# A nanobody against a DUF86 domain-containing protein

The surface covered by this 126-residue nanobody is a mostly helical patch on a DUF86 domain-containing protein from Sphingomonadaceae. It mixes aliphatic and aromatic side chains with a few charged ones. All structures and binding effects described here are predicted by computation, and none has been measured.

Target sequence: MSSSREQHRLLDIVENCDAIAIYIDGLDYARFAADRKTIDASERCLQRITEAVIKIGKDRMGAIAPSIPADAIRGLGNMLRHHYDALDLRIIFATMTDILPVLRAACVAALKDLP

Starting nanobody: QVQLVESGGALVQPGGSLRLSCAASGFLLSMPETRWYRQAPGKEREWVAAIDKYEGKQTYEDSVKGRFTISRDDARNTVYLQMNSLKPEDTAVYYCAASGVLDLLAGGFDEGAYHWGQGTQVTVSS

The predicted pose of the binder on its target:
Amino acid sequence: MSSSREQHRLLDIVENCDAIAIYIDGLDYARFAADRKTIDASERCLQRITEAVIKIGKDRMGAIAPSIPADAIRGLGNMLRHHYDALDLRIIFATMTDILPVLRAACVAALKDLP
Amino acid sequence: QVQLVESGGALVQPGGSLRLSCAASGFLLSMPETRWYRQAPGKEREWVAAIDKYEGKQTYEDSVKGRFTISRDDARNTVYLQMNSLKPEDTAVYYCAASGVLDLLAGGFDEGAYHWGQGTQVTVSS
Repeated sequence: MSSSREQHRLLDIVENCDAIAIYIDGLDYARFAADRKTIDASERCLQRITEAVIKIGKDRMGAIAPSIPADAIRGLGNMLRHHYDALDLRIIFATMTDILPVLRAACVAALKDLP
Repeated sequence: QVQLVESGGALVQPGGSLRLSCAASGFLLSMPETRWYRQAPGKEREWVAAIDKYEGKQTYEDSVKGRFTISRDDARNTVYLQMNSLKPEDTAVYYCAASGVLDLLAGGFDEGAYHWGQGTQVTVSS
């Protein structure tokens, strides 16, 4: 993948992480789970994040964000395409609160290292 | 690294009570759900109770409803199982189990994706 294409994918990840942070700011799980508009917007952003990660590729993402296994991102993408139960909302909320900040920081660092 | 340590198992008489603890090192509080399982000699491991991180919702296997209570203490990073009105059929090794968000996403919901403690023995006998 060219540096320019990778840069665009990394920016997509960061922008969608930032959008999610705004959407869920100040929400606990109960308020998130009761807000269909915020759920739908957050899931759409997560879908864009997973697509960008997949297009960067597992070897390169493993170098960028070694603490986030490629199988976990594949699983998130699968869940978003076929997600329809309450257990999935808890996993989605935990992903947004616990995983995305780590992914965002890794992608920001990778953007600084691009030639 | 998540490590789970169960404690509180003992020998008690029928009708007695015990409180089991599941203490975690690492990020137990970031896990969506913590569960208790038990395994009696010669039997398969069976689910007993679960508690939700976010809503504190408790669910129970039918044979323990009304007798067992699962709870969590975030300050101590610990999940409890209060067992009352104990019966001989409650005799088992009790395990706590938890799975992190990354593990659930990567491995799905099979038992291989869960972190398990070593277990604590509960014996209900006169």

Numbering is sequential along each chain and follows no antibody scheme. At the start, the binder's CDR2 loop meets target Y29, R90, F93 and A94, while CDR3 covers a largely nonpolar area that includes target P69, A72, L76, I91 and I99. Each mutant is built on the current lead, the best nanobody so far.

## 1. L29F+K53R+Y54F+F109Y

Binder L29 has no lasting target contact, and K53 only grazes target D98. Binder Y54 lies against target Y29, R90, F93 and A94, and F109 against target I91. In a word, predicted binding is better, and this mutant becomes the current lead.

R53 forms a salt bridge with target D98, while Y109 adds packing on target L87 and a hydrogen bond to D88. F54 keeps the tyrosine's partners, F29 stays unengaged, and binder D52 stops packing on target R90. The new polar links may explain the gain, though no mutation is tested alone.

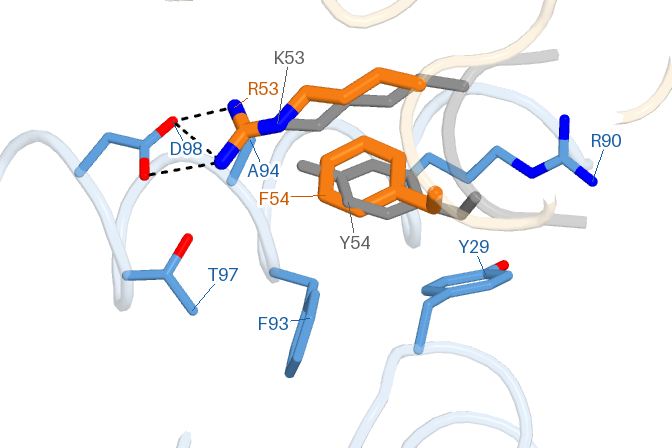
Y54F and K53R near target Y29, R90, F93, A94 and D98, with old side chains gray, new ones orange and target residues blue. Only one of the repeated predictions is pictured each time, with dashes for its possible hydrogen bonds; the description keeps to bonds found in a majority of the models.

## 2. S30Y+L104F+L105N+A106I

Binder S30 hydrogen-bonds to target D98, L104 touches target I91, and A106 touches target D71. L105 sits among target A72, L76, M79 and I91. Compared with the current lead, the mutant is predicted to bind far worse, and it is dropped.

No reliable bound structure emerges. Placing a polar asparagine in nonpolar surroundings is one plausible cause, but the three enlarged side chains could also interfere.

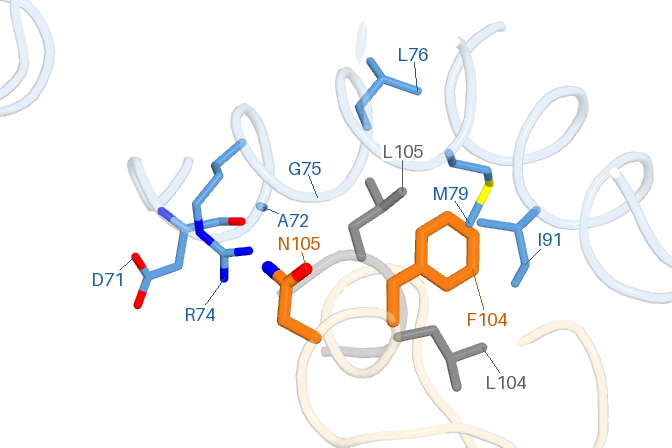
L105N and L104F, overlaid on the earlier design's pose, near target A72, L76, M79 and I91.

## 3. L28F+D52E+R53N+A106S

Binder L28 rests on target S67 and V102, and A106 on target D71. D52 and R53 form salt bridges with target R90 and D98, respectively. These four changes bring a decline in predicted binding, so the lead stands.

E52 keeps its salt bridge, and hydrogen bonds appear between S106 and the backbone of target A72, and between the S30 backbone and target D98. However, F28 and N53 both disengage, which probably outweighs those additions.

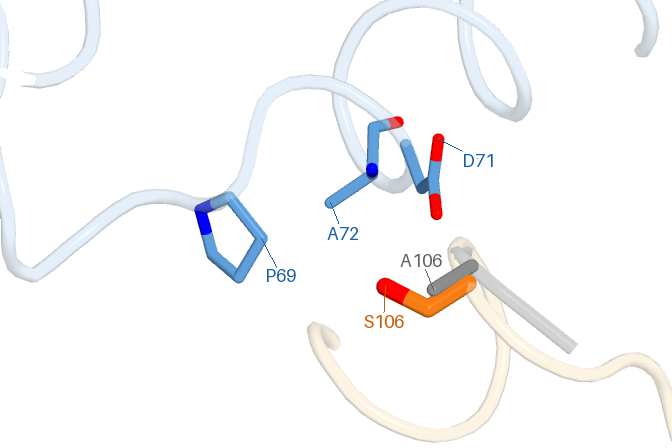
A106S beside target P69, D71 and A72.

## 4. L102T+L105P

Binder L102 packs against target P69, A72 and I99, and L105 against target A72, L76, M79 and I91. The predicted outcome is a large loss of affinity, and neither mutation is kept.

The mutant cannot be placed on the target with confidence. Both mutations remove nonpolar surface, and proline also restricts the backbone, so lost packing or a distorted CDR3 could be responsible.

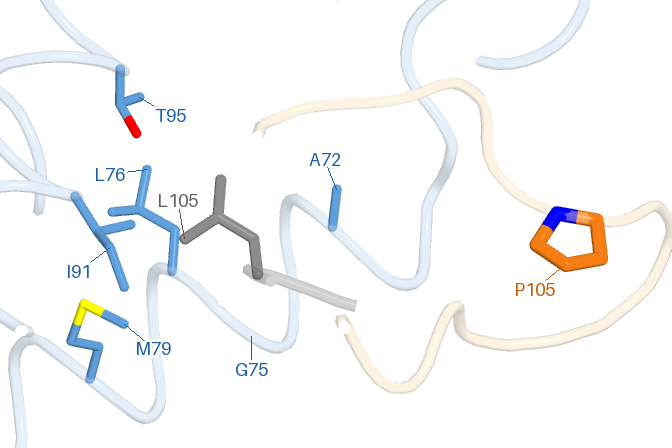
L105P, overlaid on the earlier design's pose, near target A72, L76, M79 and I91.

## 5. F27Y+L105I

Binder F27 touches target S67, while L105 occupies the patch around target L76. Put simply, this mutant is expected to bind far worse, and the lead is unchanged.

There is no trustworthy pose to inspect. Isoleucine matches leucine in size but branches nearer the backbone, so the patch may be sensitive to shape. An effect of the new hydroxyl at position 27 cannot be excluded.

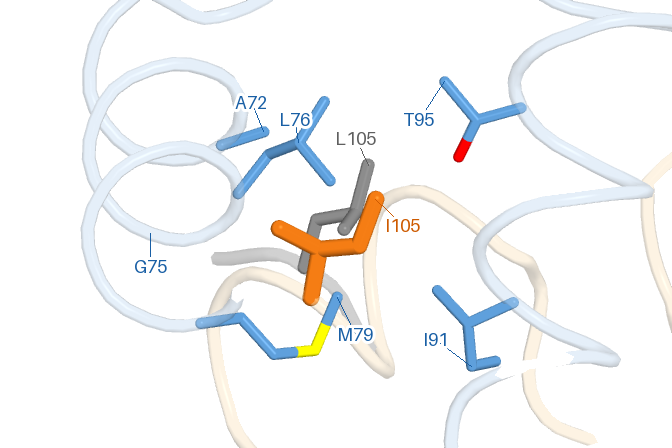
L105I with target A72, L76, M79 and I91.

## 6. L105Y+A106K

Binder L105 contacts target A72, L76, M79 and I91, and its neighbor A106 contacts target D71. For predicted binding, the pair is detrimental and is discarded.

Y105 keeps the leucine's partners and hydrogen-bonds to target T95. K106 lies on target A72, with no salt bridge to D71, and binder L102 loses target P69. The larger side chains may shift the loop enough to cancel the value of an extra hydrogen bond.

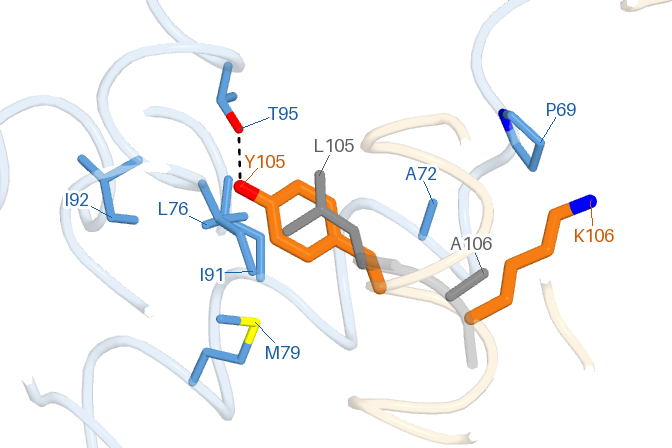
L105Y and A106K near target P69, A72, L76, M79, I91 and T95.

## 7. E55D+D110T

Binder E55 packs on target Y29 and forms a salt bridge with target R90, whereas D110 has no stable partner on the target. The prediction, in a word, is neutral, and the current lead stays.

The shorter D55 only brushes target R90, and T110 remains free. This suggests that the glutamate's contacts contribute little, unless the two mutations offset each other.

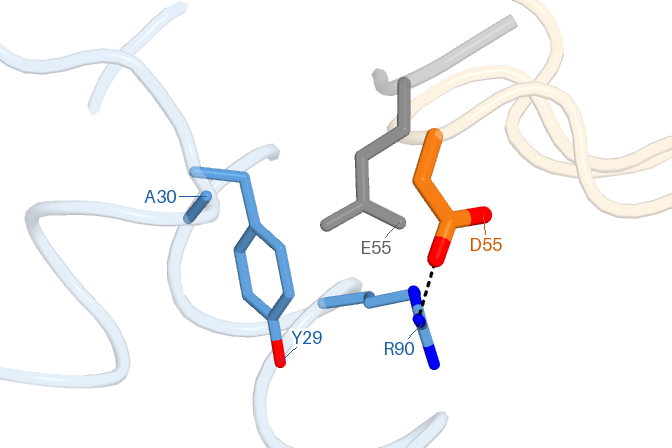
E55D near target Y29, A30 and R90.

## 8. F54Y+L105V

Binder F54 lies on target Y29, R90, F93 and A94, and L105 on the patch around target L76. Set against the current lead, computed binding is far worse, and the mutant is rejected.

No dependable pose is found. Since the starting design accommodates Y54, suspicion falls mainly on the valine, which may be too short to fill the leucine's place.

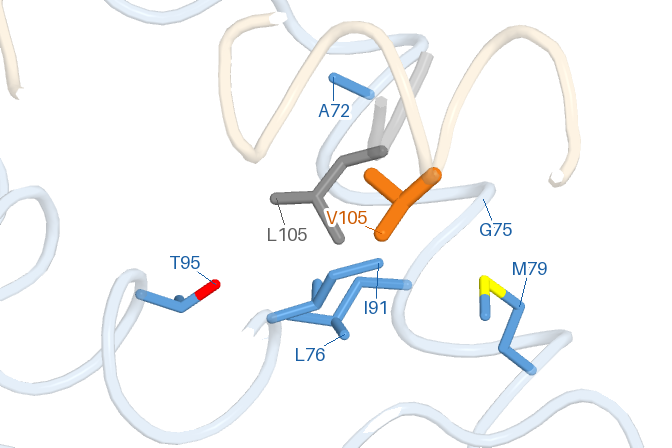
L105V with target A72, L76, M79 and I91.

## 9. S30G+L104N

Binder S30 packs against and hydrogen-bonds to target D98, and L104 touches target I91. With both replaced, predicted binding shows essentially no change, and the lead is retained.

N104 still meets target I91, G30 scarcely reaches target D98, and binder F29 picks up target S67. The R53 salt bridge disappears, L102 and A106 lose target I99 and D71, and binder E55 nears the like charge of target D28. The contacts do not explain why these losses cost so little.

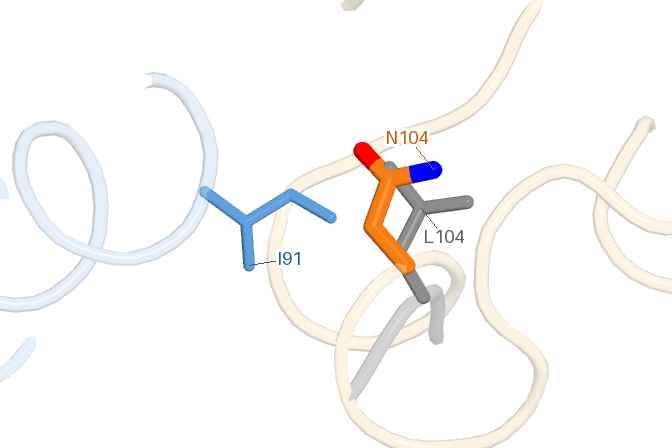
L104N beside target I91.

## 10. F27I+R53S

Binder F27 rests on target S67, and R53 pairs with target D98. The predicted outcome is a loss of affinity, so the mutant is set aside.

Neither new side chain holds a steady contact, and binder F54 loses target F93. Mutant 9 gives up the same salt bridge without evident cost, so the lost packing may matter at least as much as the lost charge pair.

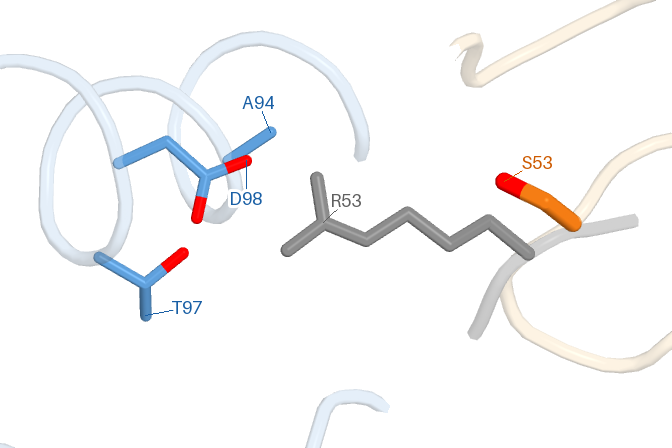
R53S near target A94, T97 and D98.

## 11. P32L+D110T

Neither binder P32 nor D110 touches the target consistently. In short, the mutant is expected to bind better, and it becomes the current lead.

L32 lightly touches target R90, I91 and A94, while T110 remains unengaged. Binder Y109 gains a hydrogen bond to target R90, and L105 loses target M79. Because D110T also appears in the neutral mutant 7, P32L is the likelier contributor, perhaps by filling space or freeing the CDR1 backbone.

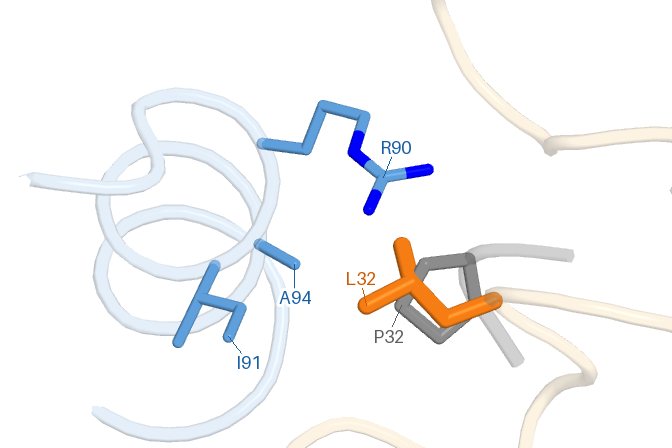
P32L near target R90, I91 and A94.

## 12. F54P+E55Y

Binder F54 covers target Y29, R90, F93 and A94, and E55 shares the first two of these partners. The pair is detrimental to modelled binding and is not carried forward.

P54 no longer reaches target F93 or A94. Y55 lies on target Y29 and A30, and binder D52 gains packing on target R90. These contacts apparently cannot replace the broad face of the phenyl ring, and proline may also strain CDR2.

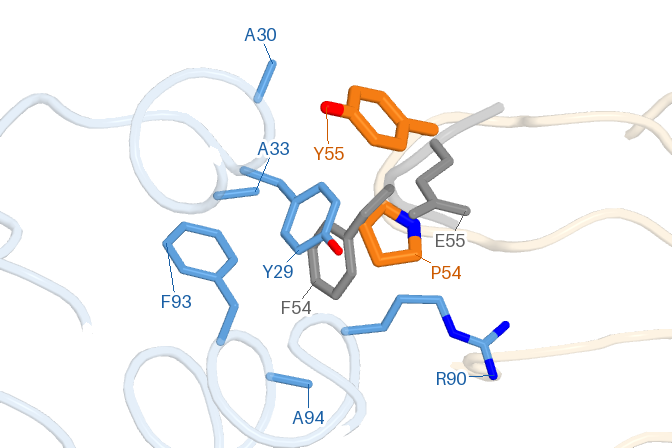
F54P and E55Y near target Y29, A30, R90, F93 and A94.

## 13. L28T+F54Y

Binder L28 packs against target S67, I99 and V102, and F54 against target Y29, R90, F93 and A94. One word sums up the binding prediction: worse. The lead remains in place.

T28 retains only target V102. Y54 keeps the ring's contacts and adds a hydrogen bond to the backbone of target A94, but binder Y109 loses its bond to target R90. Reduced nonpolar packing at position 28 is a reasonable explanation, although the tyrosine may share the cost.

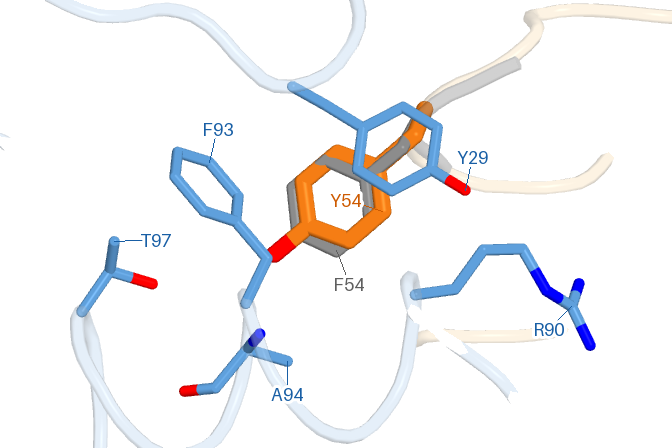
F54Y near target Y29, R90, F93, A94 and T97.

## 14. D52T+E55D

Binder D52 forms a salt bridge with target R90, and E55 lies against target Y29 and R90. Compared with the current lead, the mutant is predicted to bind better, and it takes over.

T52 packs against target R90 without a charge pair, while D55 only skims target Y29 and R90. E55D belongs to the neutral mutant 7, which points tentatively to D52T. Salt bridges carry a cost in shedding water, so a compact neutral side chain may suit this spot better.

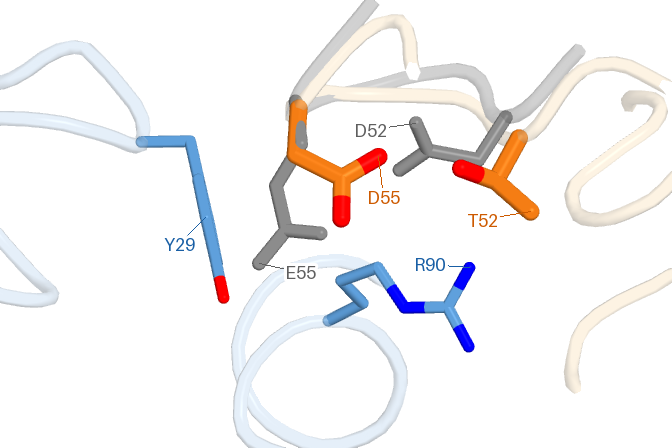
E55D and D52T beside target Y29 and R90.

## 15. A106I+G107Y

Binder A106 touches only target D71, and G107 has no persistent contact. Enlarging both yields an improvement in predicted binding, and the mutant becomes the current lead.

I106 spans target P69, D71 and A72, whereas Y107 finds no steady partner. The backbone of binder L32 gains a hydrogen bond to target R90, and Y109 settles against target I91. The isoleucine's wider packing is a plausible cause, though replacing glycine may also stiffen the loop.

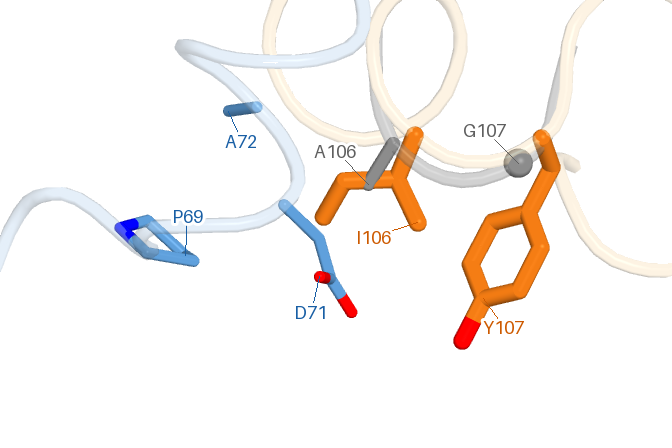
A106I and G107Y near target P69, D71 and A72.

## 16. L105F+Y109V

Binder L105 contacts target A72, L76 and I91. Y109 packs on target L87 and I91 and hydrogen-bonds to target R90. The predicted outcome is a large loss of affinity, and the lead holds.

F105 additionally reaches target G75 and M79, but V109 disengages. Binder L32 loses its hydrogen bond, V101 loses target T95, and L102 loses target P69. Removing the tyrosine probably costs an anchor, while the bulky ring at 105 may displace CDR3.

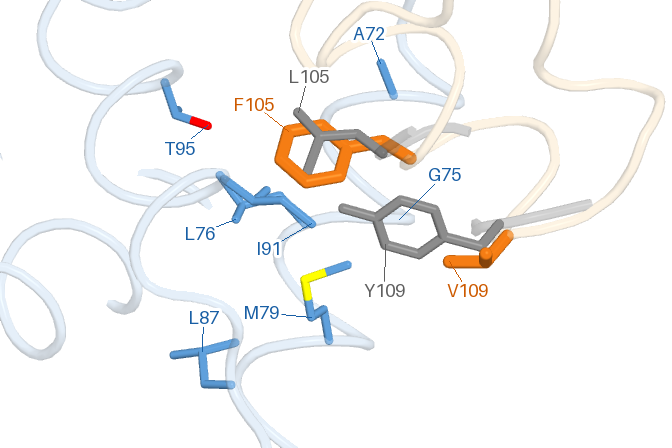
L105F and Y109V near target A72, G75, L76, M79, L87 and I91.

## 17. F54M+L105K

Binder F54 lies on target Y29, R90, F93 and A94, and L105 on target A72, L76 and I91. The upshot is that this mutant is expected to bind far worse, and it is not adopted.

Its bound position is uncertain. Burying a lysine charge against nonpolar residues is a likely penalty, and flexible methionine may be a poor substitute for the ring.

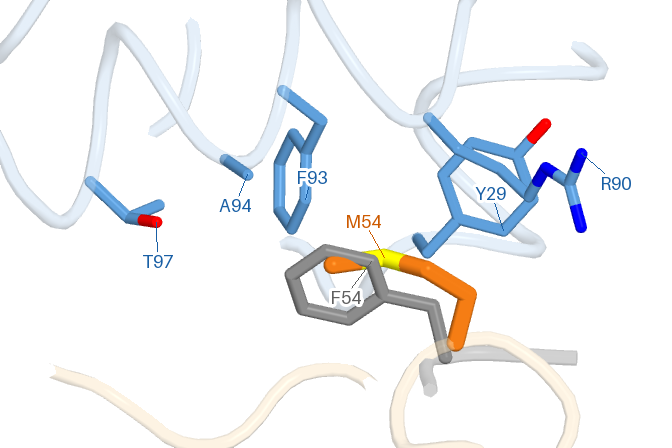
F54M with target Y29, R90, F93, A94 and T97.

## What the target wants from a binder

The best design is mutant 15, which carries L29F+P32L+D52T+K53R+Y54F+E55D+A106I+G107Y+F109Y+D110T. It is predicted to bind far better than the starting nanobody, and its interface is modelled with confidence.

Final sequence: QVQLVESGGALVQPGGSLRLSCAASGFLFSMLETRWYRQAPGKEREWVAAITRFDGKQTYEDSVKGRFTISRDDARNTVYLQMNSLKPEDTAVYYCAASGVLDLLIYGYTEGAYHWGQGTQVTVSS

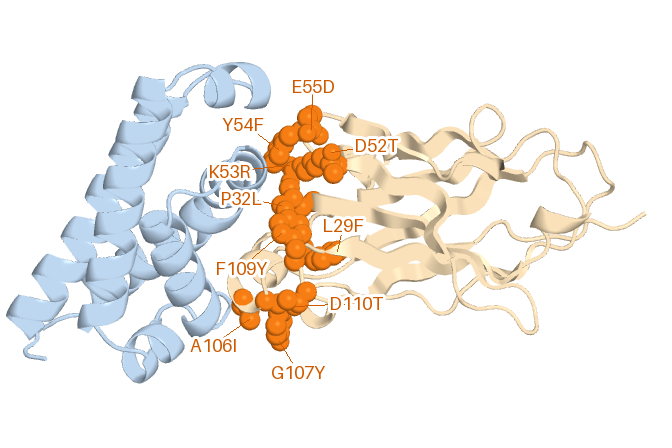
The final complex, with the target pale blue, the binder pale orange and side chains that differ from the start as orange spheres.

The predictions favor an aliphatic CDR3 surface, with binder V101, L102, L105 and I106 spread over target P69, A72, L76, I91, A94 and I99. Leucine at 105 is the clearest preference: every mutant that replaces it fares worse, although each carries other mutations too. Position 104 appears more tolerant.

Around target R90, they favor aromatic rings at binder 54 and 109, the latter with a hydroxyl for hydrogen bonding, supported by leucine at 32 and a small neutral threonine at 52. They also favor keeping nonpolar F27 and L28 near target S67, and R53 opposite target D98, though that salt bridge seems dispensable in one mutant.

The changes to avoid, on these predictions, are polar, charged, beta-branched, aromatic or proline residues at 105, and smaller side chains that surrender packing at 28, 54 or 109. An added hydrogen bond is unlikely to pay for lost nonpolar fit.